User: Which surface does this nanobody cover on its target, a GIY-YIG nuclease family protein from the Terrabacteria group?

Target: MDQDLHGLEATNKVDWVALAHGGGYLKVGIAQTLEWDGSDRTLGLLQAKWSTCLAFAAGGELRKLYPDHAALPWKIVLSCQSEPDERTKEFVRRAAETTRQEGGDFIIERQWEAG

Starting nanobody: QVQLVESGGGSAQPGGSLRLSCAVSGSSSLILAVGWFRQAPGKQRELVARIRVIRKTINYADSVKGRFTISRDNGWNTVYLQSNSLKPEDSAVYYCNVRAFNLYRAGAENYWGQGTQVTVSS

The predicted pose of the binder on its target:
């Protein structure tokens, strides 16, 4: 299969969807598949990926695919394997403001903390 | 960056029609909303019509419902306002507005055109 099926470089795809532990919201996941180098290239890929996830979650496709959970809140989740650089954190903060205006949220999950 | 140029304003008789256009250029941004606002002398700028791009919803001011229609081309290069059954109360400067997210700026921001005058005779 094509190595571009998920991750930051697969900007036209949603990587995964999962129900949060406790069942309180749906996660729309972005997998970290590049190092956080703070470059315009990496951030451009993250922005494109985030916009794909936003359209999927806020635009109706998430609810069509998961109708039994259509009433649940949703969050876009940046699933990090390492701590993001400051520039990436600022991007997520600003994008989260926009995501909340579209009815969801955008958060960082640090996989090394969740165990 | 995002640049907006309005056209199509002018004078109309009561009951007449005008079609406003807004050319959108310079967009390397995620477009979140497009719309039209208007401002009459001595009044605050007010929303006329807006498309929320991601949610695919359209909102109109109560004063224009059934008379005005917002639309756009497939590429979001041009936004339109078809303004029918015009009344003297519709006289104002009409402004195109785009809300867009740009990685290299402060996130989501509003961009405004220069405005185009609509005058409906009384």
């Amino acid at each position: 299969m094509d190595q571009d099926l998920h991750g930051l470089e697969a900007t036209n795809k949603v990587d995964w969807v999962a129900l949060a532990h406790g069942g309180g919201y749906l996660k729309v996941g972005i997998a970290q598949t590049l190092e956080w180098d703070g470059s315009d290239r990496t951030l451009g890929l993250l922005q494109a990926k985030w916009s794909t996830c936003l359209a999927f979650a806020a635009g109706g496709e998430l609810r069509k695919l998961y109708p039994d959970h259509a009433a649940l809140p949703w969050k876009i989740v940046l699933s990090c394997q390492s701590e993001p650089d400051e520039r990436t954190k600022e991007f997520v903060r600003r994008a989260a403001e926009t995501t909340r205006q579209e009815g969801g949220d955008f958060i960082i999950e640090r996989q090394w903390e969740a165990g | 960056q995002v640049q907006l140029v309005e056209s199509g304003g002018g004078s109309a008789q009561p009951g007449g029609s005008l079609r406003l256009s807004c050319a959108v250029s310079g967009s390397s941004s995620l477009i979140l909303a497009v719309g039209w606002f208007r401002q009459a002398p001595g009044k605050q700028r007010e929303l006329v019509a807006r498309i929320r791009v991601i949610r695919k919803t359209i909102n109109y001011a109560d004063s224009v419902k059934g008379r005005f229609t917002i639309s756009r081309d497939n590429g979001w290069n041009t936004v339109y306002l078809q303004s029918n059954s015009l009344k003297p109360e519709d006289s104002a400067v009409y402004y195109c507005n785009v809300r867009a997210f740009n990685l290299y700026r402060a996130g989501a921001e509003n961009y405004w055109g220069q405005g185009t005058q609509v005058t409906v005779s009384s």

Expert: It covers a helical face, with hydrophobic patches around target Trp50 and Phe91 and polar edges at Asp40 and Glu102. Numbering is sequential along each chain, including the nanobody. Every structure and outcome here is a prediction, not a measurement. Each step modifies the template, the best design so far.

User: What happens with phenylalanine in place of Leu103, the CDR3 residue against target Leu43, Gln47 and Phe91?

Expert: It is a predicted gain and becomes the template. The ring keeps those contacts and reaches target Asp40 and Gly44, probably filling the site better. Binder Tyr104 also gains a hydrogen bond to Asp40.

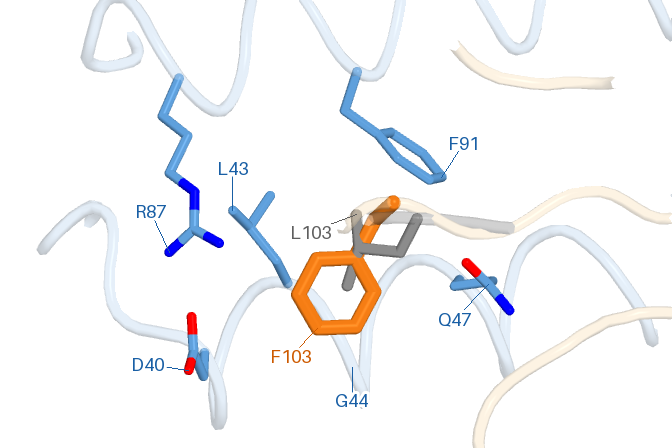
Phenylalanine in place of Leu103 near target Leu43, Gln47 and Phe91, with the old side chain gray, the new orange and target residues blue. Dashes in these pictures mark polar contacts in a single prediction; the text counts only contacts that most of the models share.

User: Next come glycine in place of Ser28, arginine in place of Lys56 and tyrosine in place of Phe101. Ser28 makes a backbone hydrogen bond with target Gln47, Lys56 grazes Gly59, and Phe101 sits among Gln47, Trp50, Phe91, Arg94 and Ala95.

Expert: The predicted loss is large, with no reliable binding pose. A hydroxyl may suit that largely hydrophobic pocket poorly, but the substitutions aren't separated.

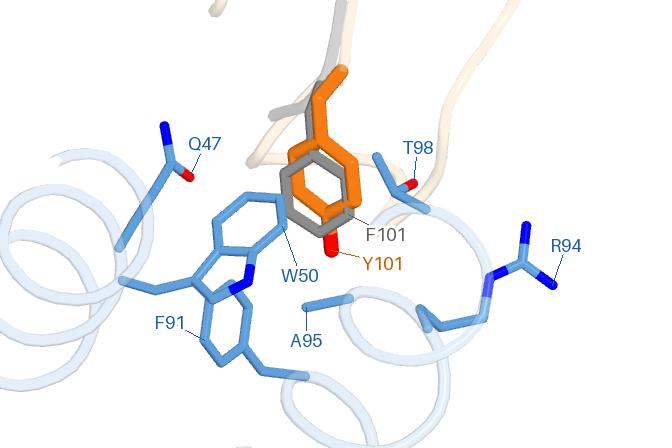
Tyrosine in place of Phe101 near target Trp50, Phe91 and Arg94.

User: And glutamine in place of Arg55? This CDR2 arginine forms a salt bridge with target Glu102 and hydrogen-bonds to the backbone there and at Gln101.

Expert: That is predicted to be damaging. Glutamine still hydrogen-bonds to Glu102, but the lost charge pairing probably matters in this template.

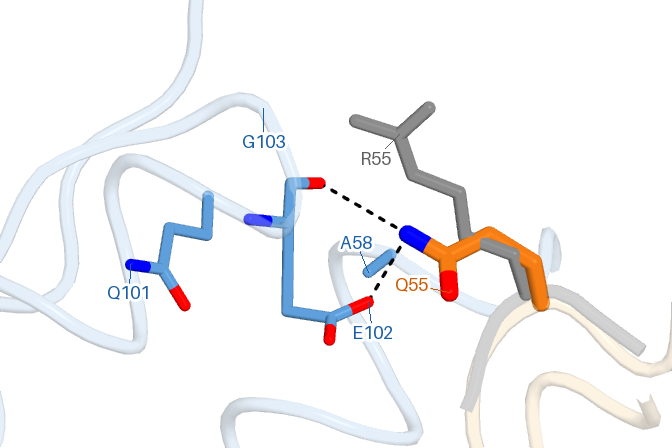
Glutamine in place of Arg55 near target Gln101 and Glu102.

User: What about serine in place of Arg55 with methionine in place of Phe101, changing the salt bridge and the pocket ring together?

Expert: They are predicted to be severely damaging, leaving the docking uncertain. Serine is short and neutral, and methionine lacks a flat aromatic face, so either could contribute.

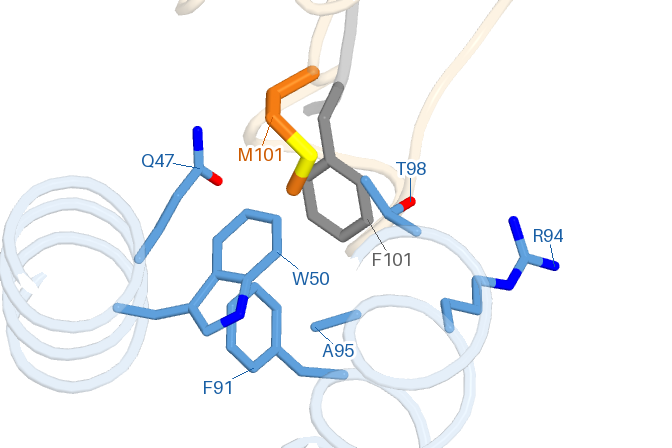
Methionine in place of Phe101 near target Trp50, Phe91 and Arg94.

User: Consider asparagine in place of Leu30, tyrosine in place of Arg99 and leucine in place of Phe103. Leu30 rests on target Trp50 and Ser51, Arg99 hydrogen-bonds to Gln101, and Phe103 lies by Leu43.

Expert: This step brings a large predicted loss, and no dependable pose. It undoes the earlier gain and puts a polar group by the target's tryptophan, though the blame can't be divided.

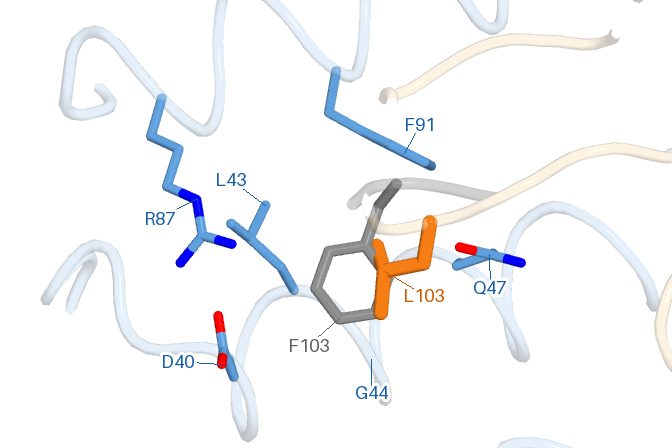
Leucine in place of Phe103 near target Leu43, Gln47 and Phe91.

User: How does glutamate in place of Phe103 fare, where the ring spans target Asp40 to Gln47 and touches Phe91?

Expert: It comes out as a predicted loss. Glutamate packs only against Gln47, and binder Arg55 loses its salt bridge. A negative charge likely fits badly between hydrophobic residues and Asp40.

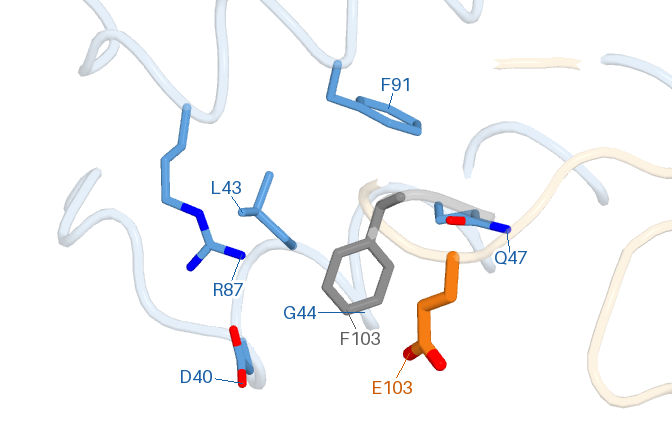
Glutamate in place of Phe103 near target Asp40, Leu43 and Phe91.

User: Now take alanine in place of Ser28, tyrosine in place of Arg55 and glycine in place of Ala106. The first two bond to target Gln47 and Glu102 respectively, while Ala106 brushes Arg94.

Expert: Together they are predicted to be very damaging. Ala28 drops the hydrogen bond, Tyr55 touches Glu102 without a salt bridge, and Gly106 stays marginal. Binder Phe103 also leaves target Leu43, so several losses may add up.

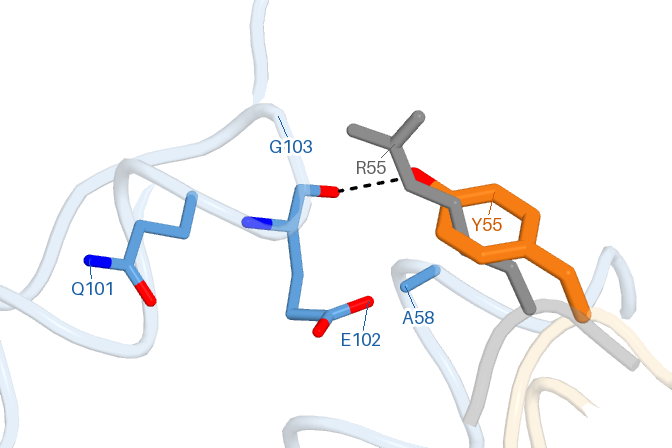
Tyrosine in place of Arg55 near target Gln101 and Glu102.

User: What of arginine in place of Ser29, which only skims target Gln47?

Expert: A predicted loss follows. Arginine finds no stable partner, and the contacts don't explain the cost.

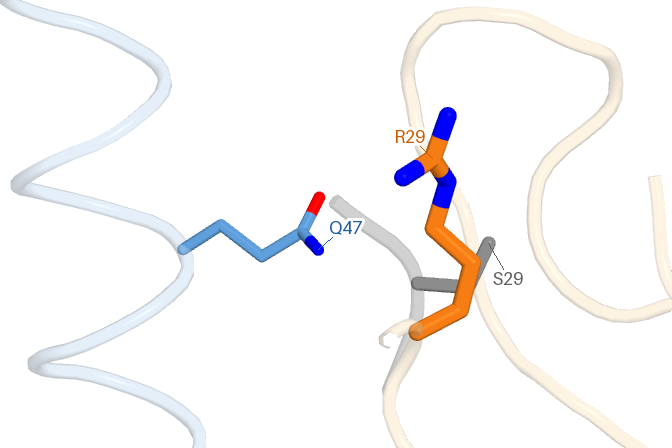
Arginine in place of Ser29 near target Gln47.

User: And histidine in place of Leu30, the CDR1 contact with target Trp50 and Ser51?

Expert: This substitution alone causes a large predicted loss, with no trustworthy pose. The patch probably prefers an aliphatic side chain to a polar ring.

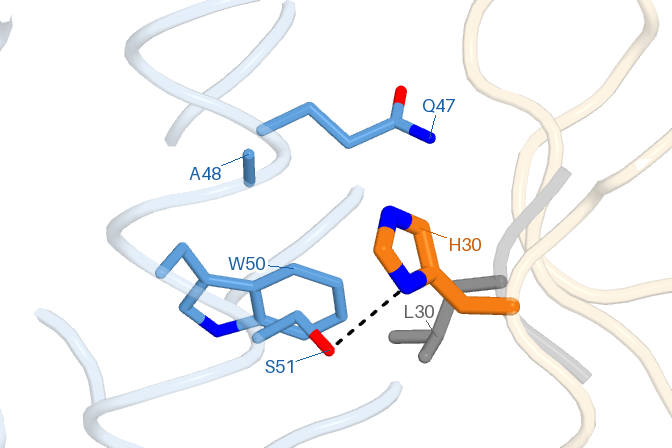
Histidine in place of Leu30 near target Trp50 and Ser51.

User: Suppose we have glycine in place of Ser28, at the bond to target Gln47, and serine in place of Ala106, at the fringe of Arg94.

Expert: The pair is predicted to be tolerated, and the template stays. Glycine keeps the backbone hydrogen bond, and serine hardly touches Arg94. That suggests Gly28 alone doesn't explain the earlier loss of the pose.

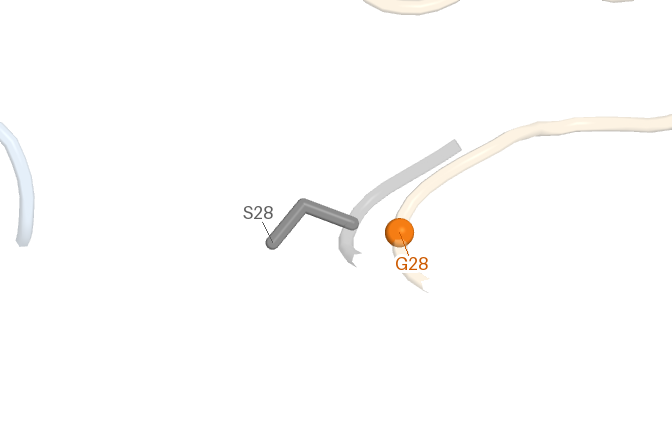
Glycine in place of Ser28, with no target residue close enough to draw.

User: What about asparagine in place of Arg55, the partner of target Glu102?

Expert: It is predicted to be damaging. Asparagine merely grazes target Ala58, apparently too short to reach Glu102.

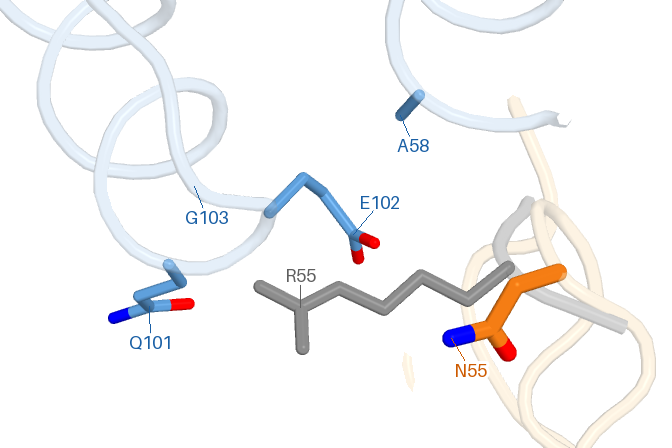
Asparagine in place of Arg55 near target Ala58 and Glu102.

User: And leucine in place of Lys56, which has just a glancing contact with target Gly59?

Expert: The result is a predicted loss. Leucine makes no lasting contact, and so small an interface change leaves the reason unclear.

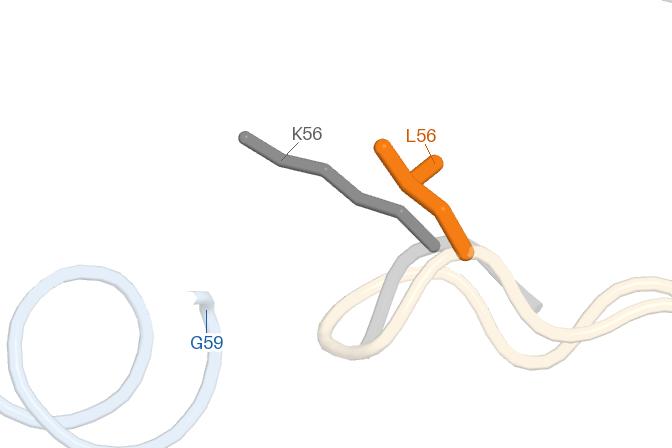
Leucine in place of Lys56 near target Gly59.

User: Next are asparagine in place of Arg52 and methionine in place of Ala106. Arg52 forms a salt bridge with target Glu102 and bonds to the Gln101 backbone; Ala106 barely meets Arg94.

Expert: This combination is predicted to be advantageous and becomes the template. Asn52 hydrogen-bonds to Glu102, while Met106 lies against target Glu90, Phe91 and Arg94, with a backbone hydrogen bond to Arg94. The added packing may outweigh contacts lost at binder Arg55 and Phe103, but neither substitution is tested alone.

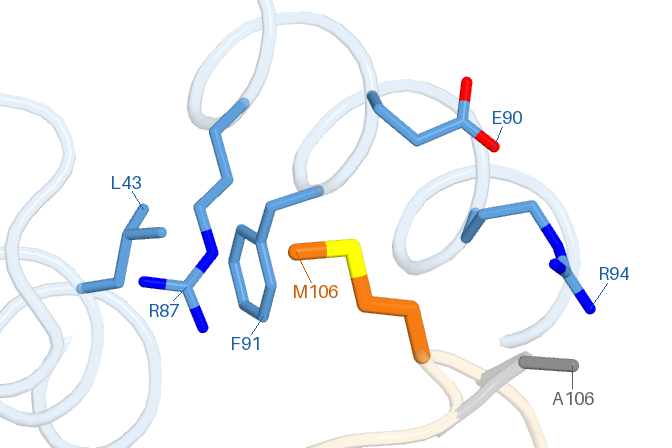
Methionine in place of Ala106 near target Glu90, Phe91 and Arg94.

User: How about lysine in place of Arg99, which bonds to target Gln101, plus tryptophan in place of Tyr104, now only brushing Asp40 and Arg87?

Expert: They are predicted to be tolerated, without replacing the template. Lysine preserves the hydrogen bond. Tryptophan packs against Asp40 as binder Phe103 loses that contact, perhaps an even trade.

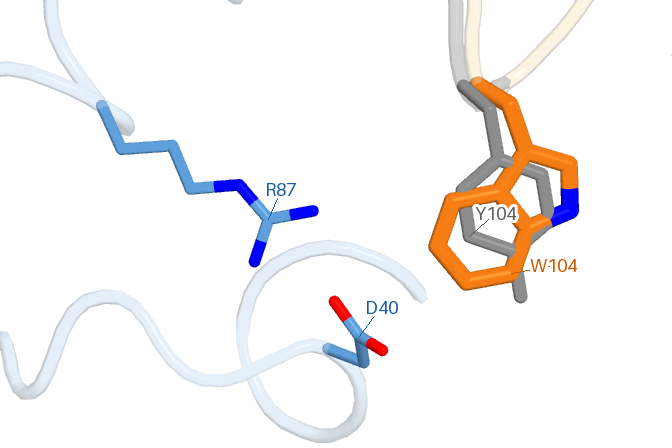
Tryptophan in place of Tyr104 near target Asp40 and Arg87.

User: Take arginine in place of Leu30, arginine in place of Asn52 and threonine in place of Phe103. The old residues contact target Trp50 and Ser51, Glu102, and the Asp40 to Gln47 stretch, respectively.

Expert: That gives a large predicted loss. Arg30 bonds to Ser51 but leaves Trp50, Arg52 bonds to the Gln101 backbone, and Thr103 keeps only Leu43 and Gln47. Reduced hydrophobic coverage is a plausible cause.

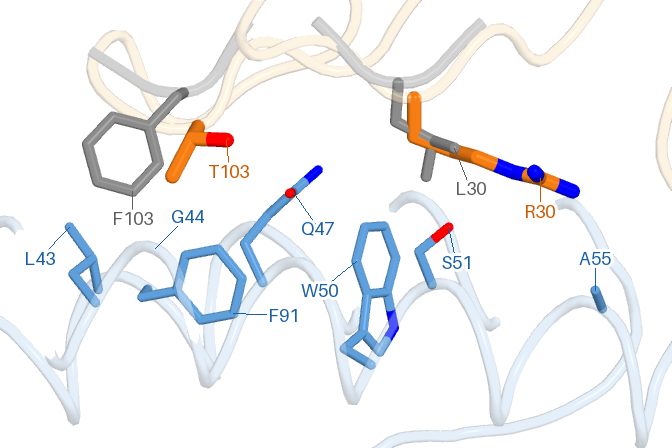
Threonine in place of Phe103 and arginine in place of Leu30 near target Leu43, Gln47, Trp50 and Ser51.

User: What about valine in place of Leu30, glutamine in place of Arg55 and leucine in place of Tyr104? Leu30 covers target Trp50 and Ser51, Arg55 pairs with Glu102, and Tyr104 skims Asp40 and Arg87.

Expert: The set is a predicted gain and is carried forward. Val30 keeps its patch and adds target Gln47, Gln55 hydrogen-bonds to Glu102, and Leu104 remains peripheral. Binder Phe103 regains Phe91 and its backbone bond to Gln47, although Phe101 and Met106 shed some packing. Gln55 alone was a predicted loss, so either its new surroundings suit it or the other substitutions compensate.

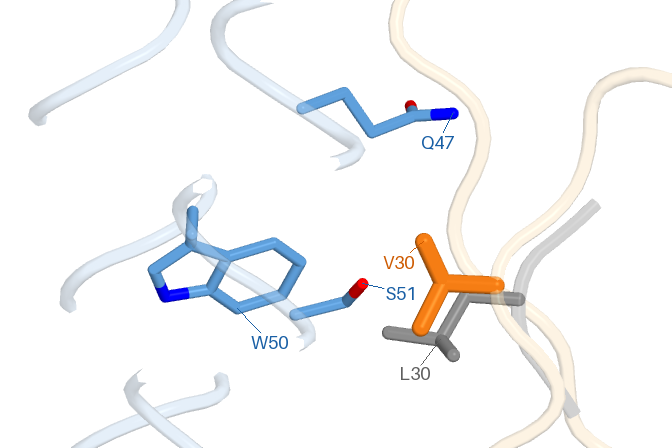
Valine in place of Leu30 near target Gln47, Trp50 and Ser51.

User: Which design is best overall?

Expert: This last template, a large predicted gain over the start, with a confidently modelled interface. It carries Val30, Asn52, Gln55, Phe103, Leu104 and Met106.

Final nanobody: QVQLVESGGGSAQPGGSLRLSCAVSGSSSVILAVGWFRQAPGKQRELVARINVIQKTINYADSVKGRFTISRDNGWNTVYLQSNSLKPEDSAVYYCNVRAFNFLRMGAENYWGQGTQVTVSS

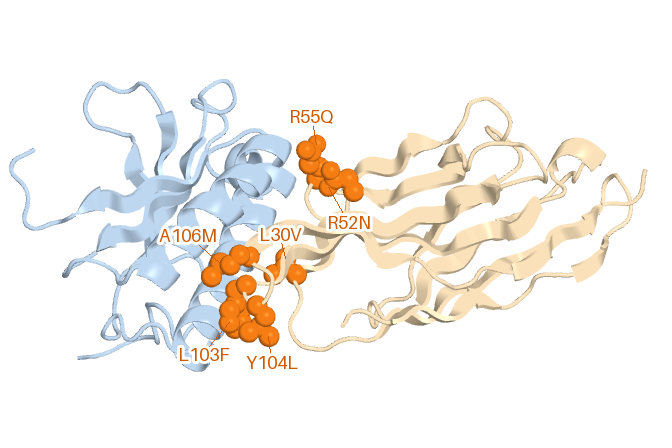
The final complex, with the target pale blue, the binder pale orange and side chains that differ from the start as orange spheres.

User: So what does this target want from a binder?

Expert: The predictions favor a hydrophobic center: binder Phe103 against target Leu43 and Phe91, an aliphatic residue at binder position 30 against Trp50, and Phe101 between Trp50 and Phe91, though Phe101 is never changed alone. Met106 appears to extend this packing, and binder Leu32 and Ile54 cover target Thr98 and Leu54.

At the polar edge, they favor hydrogen-bond donors at binder positions 52 and 55 for target Glu102, and arginine or lysine at 99 for Gln101. Salt bridges aren't essential, although removing Arg55 alone is a predicted loss. They disfavor polar or charged replacements at binder positions 30 and 103, as well as arginine at 29 and leucine at 56, even though those two sites scarcely touch the target.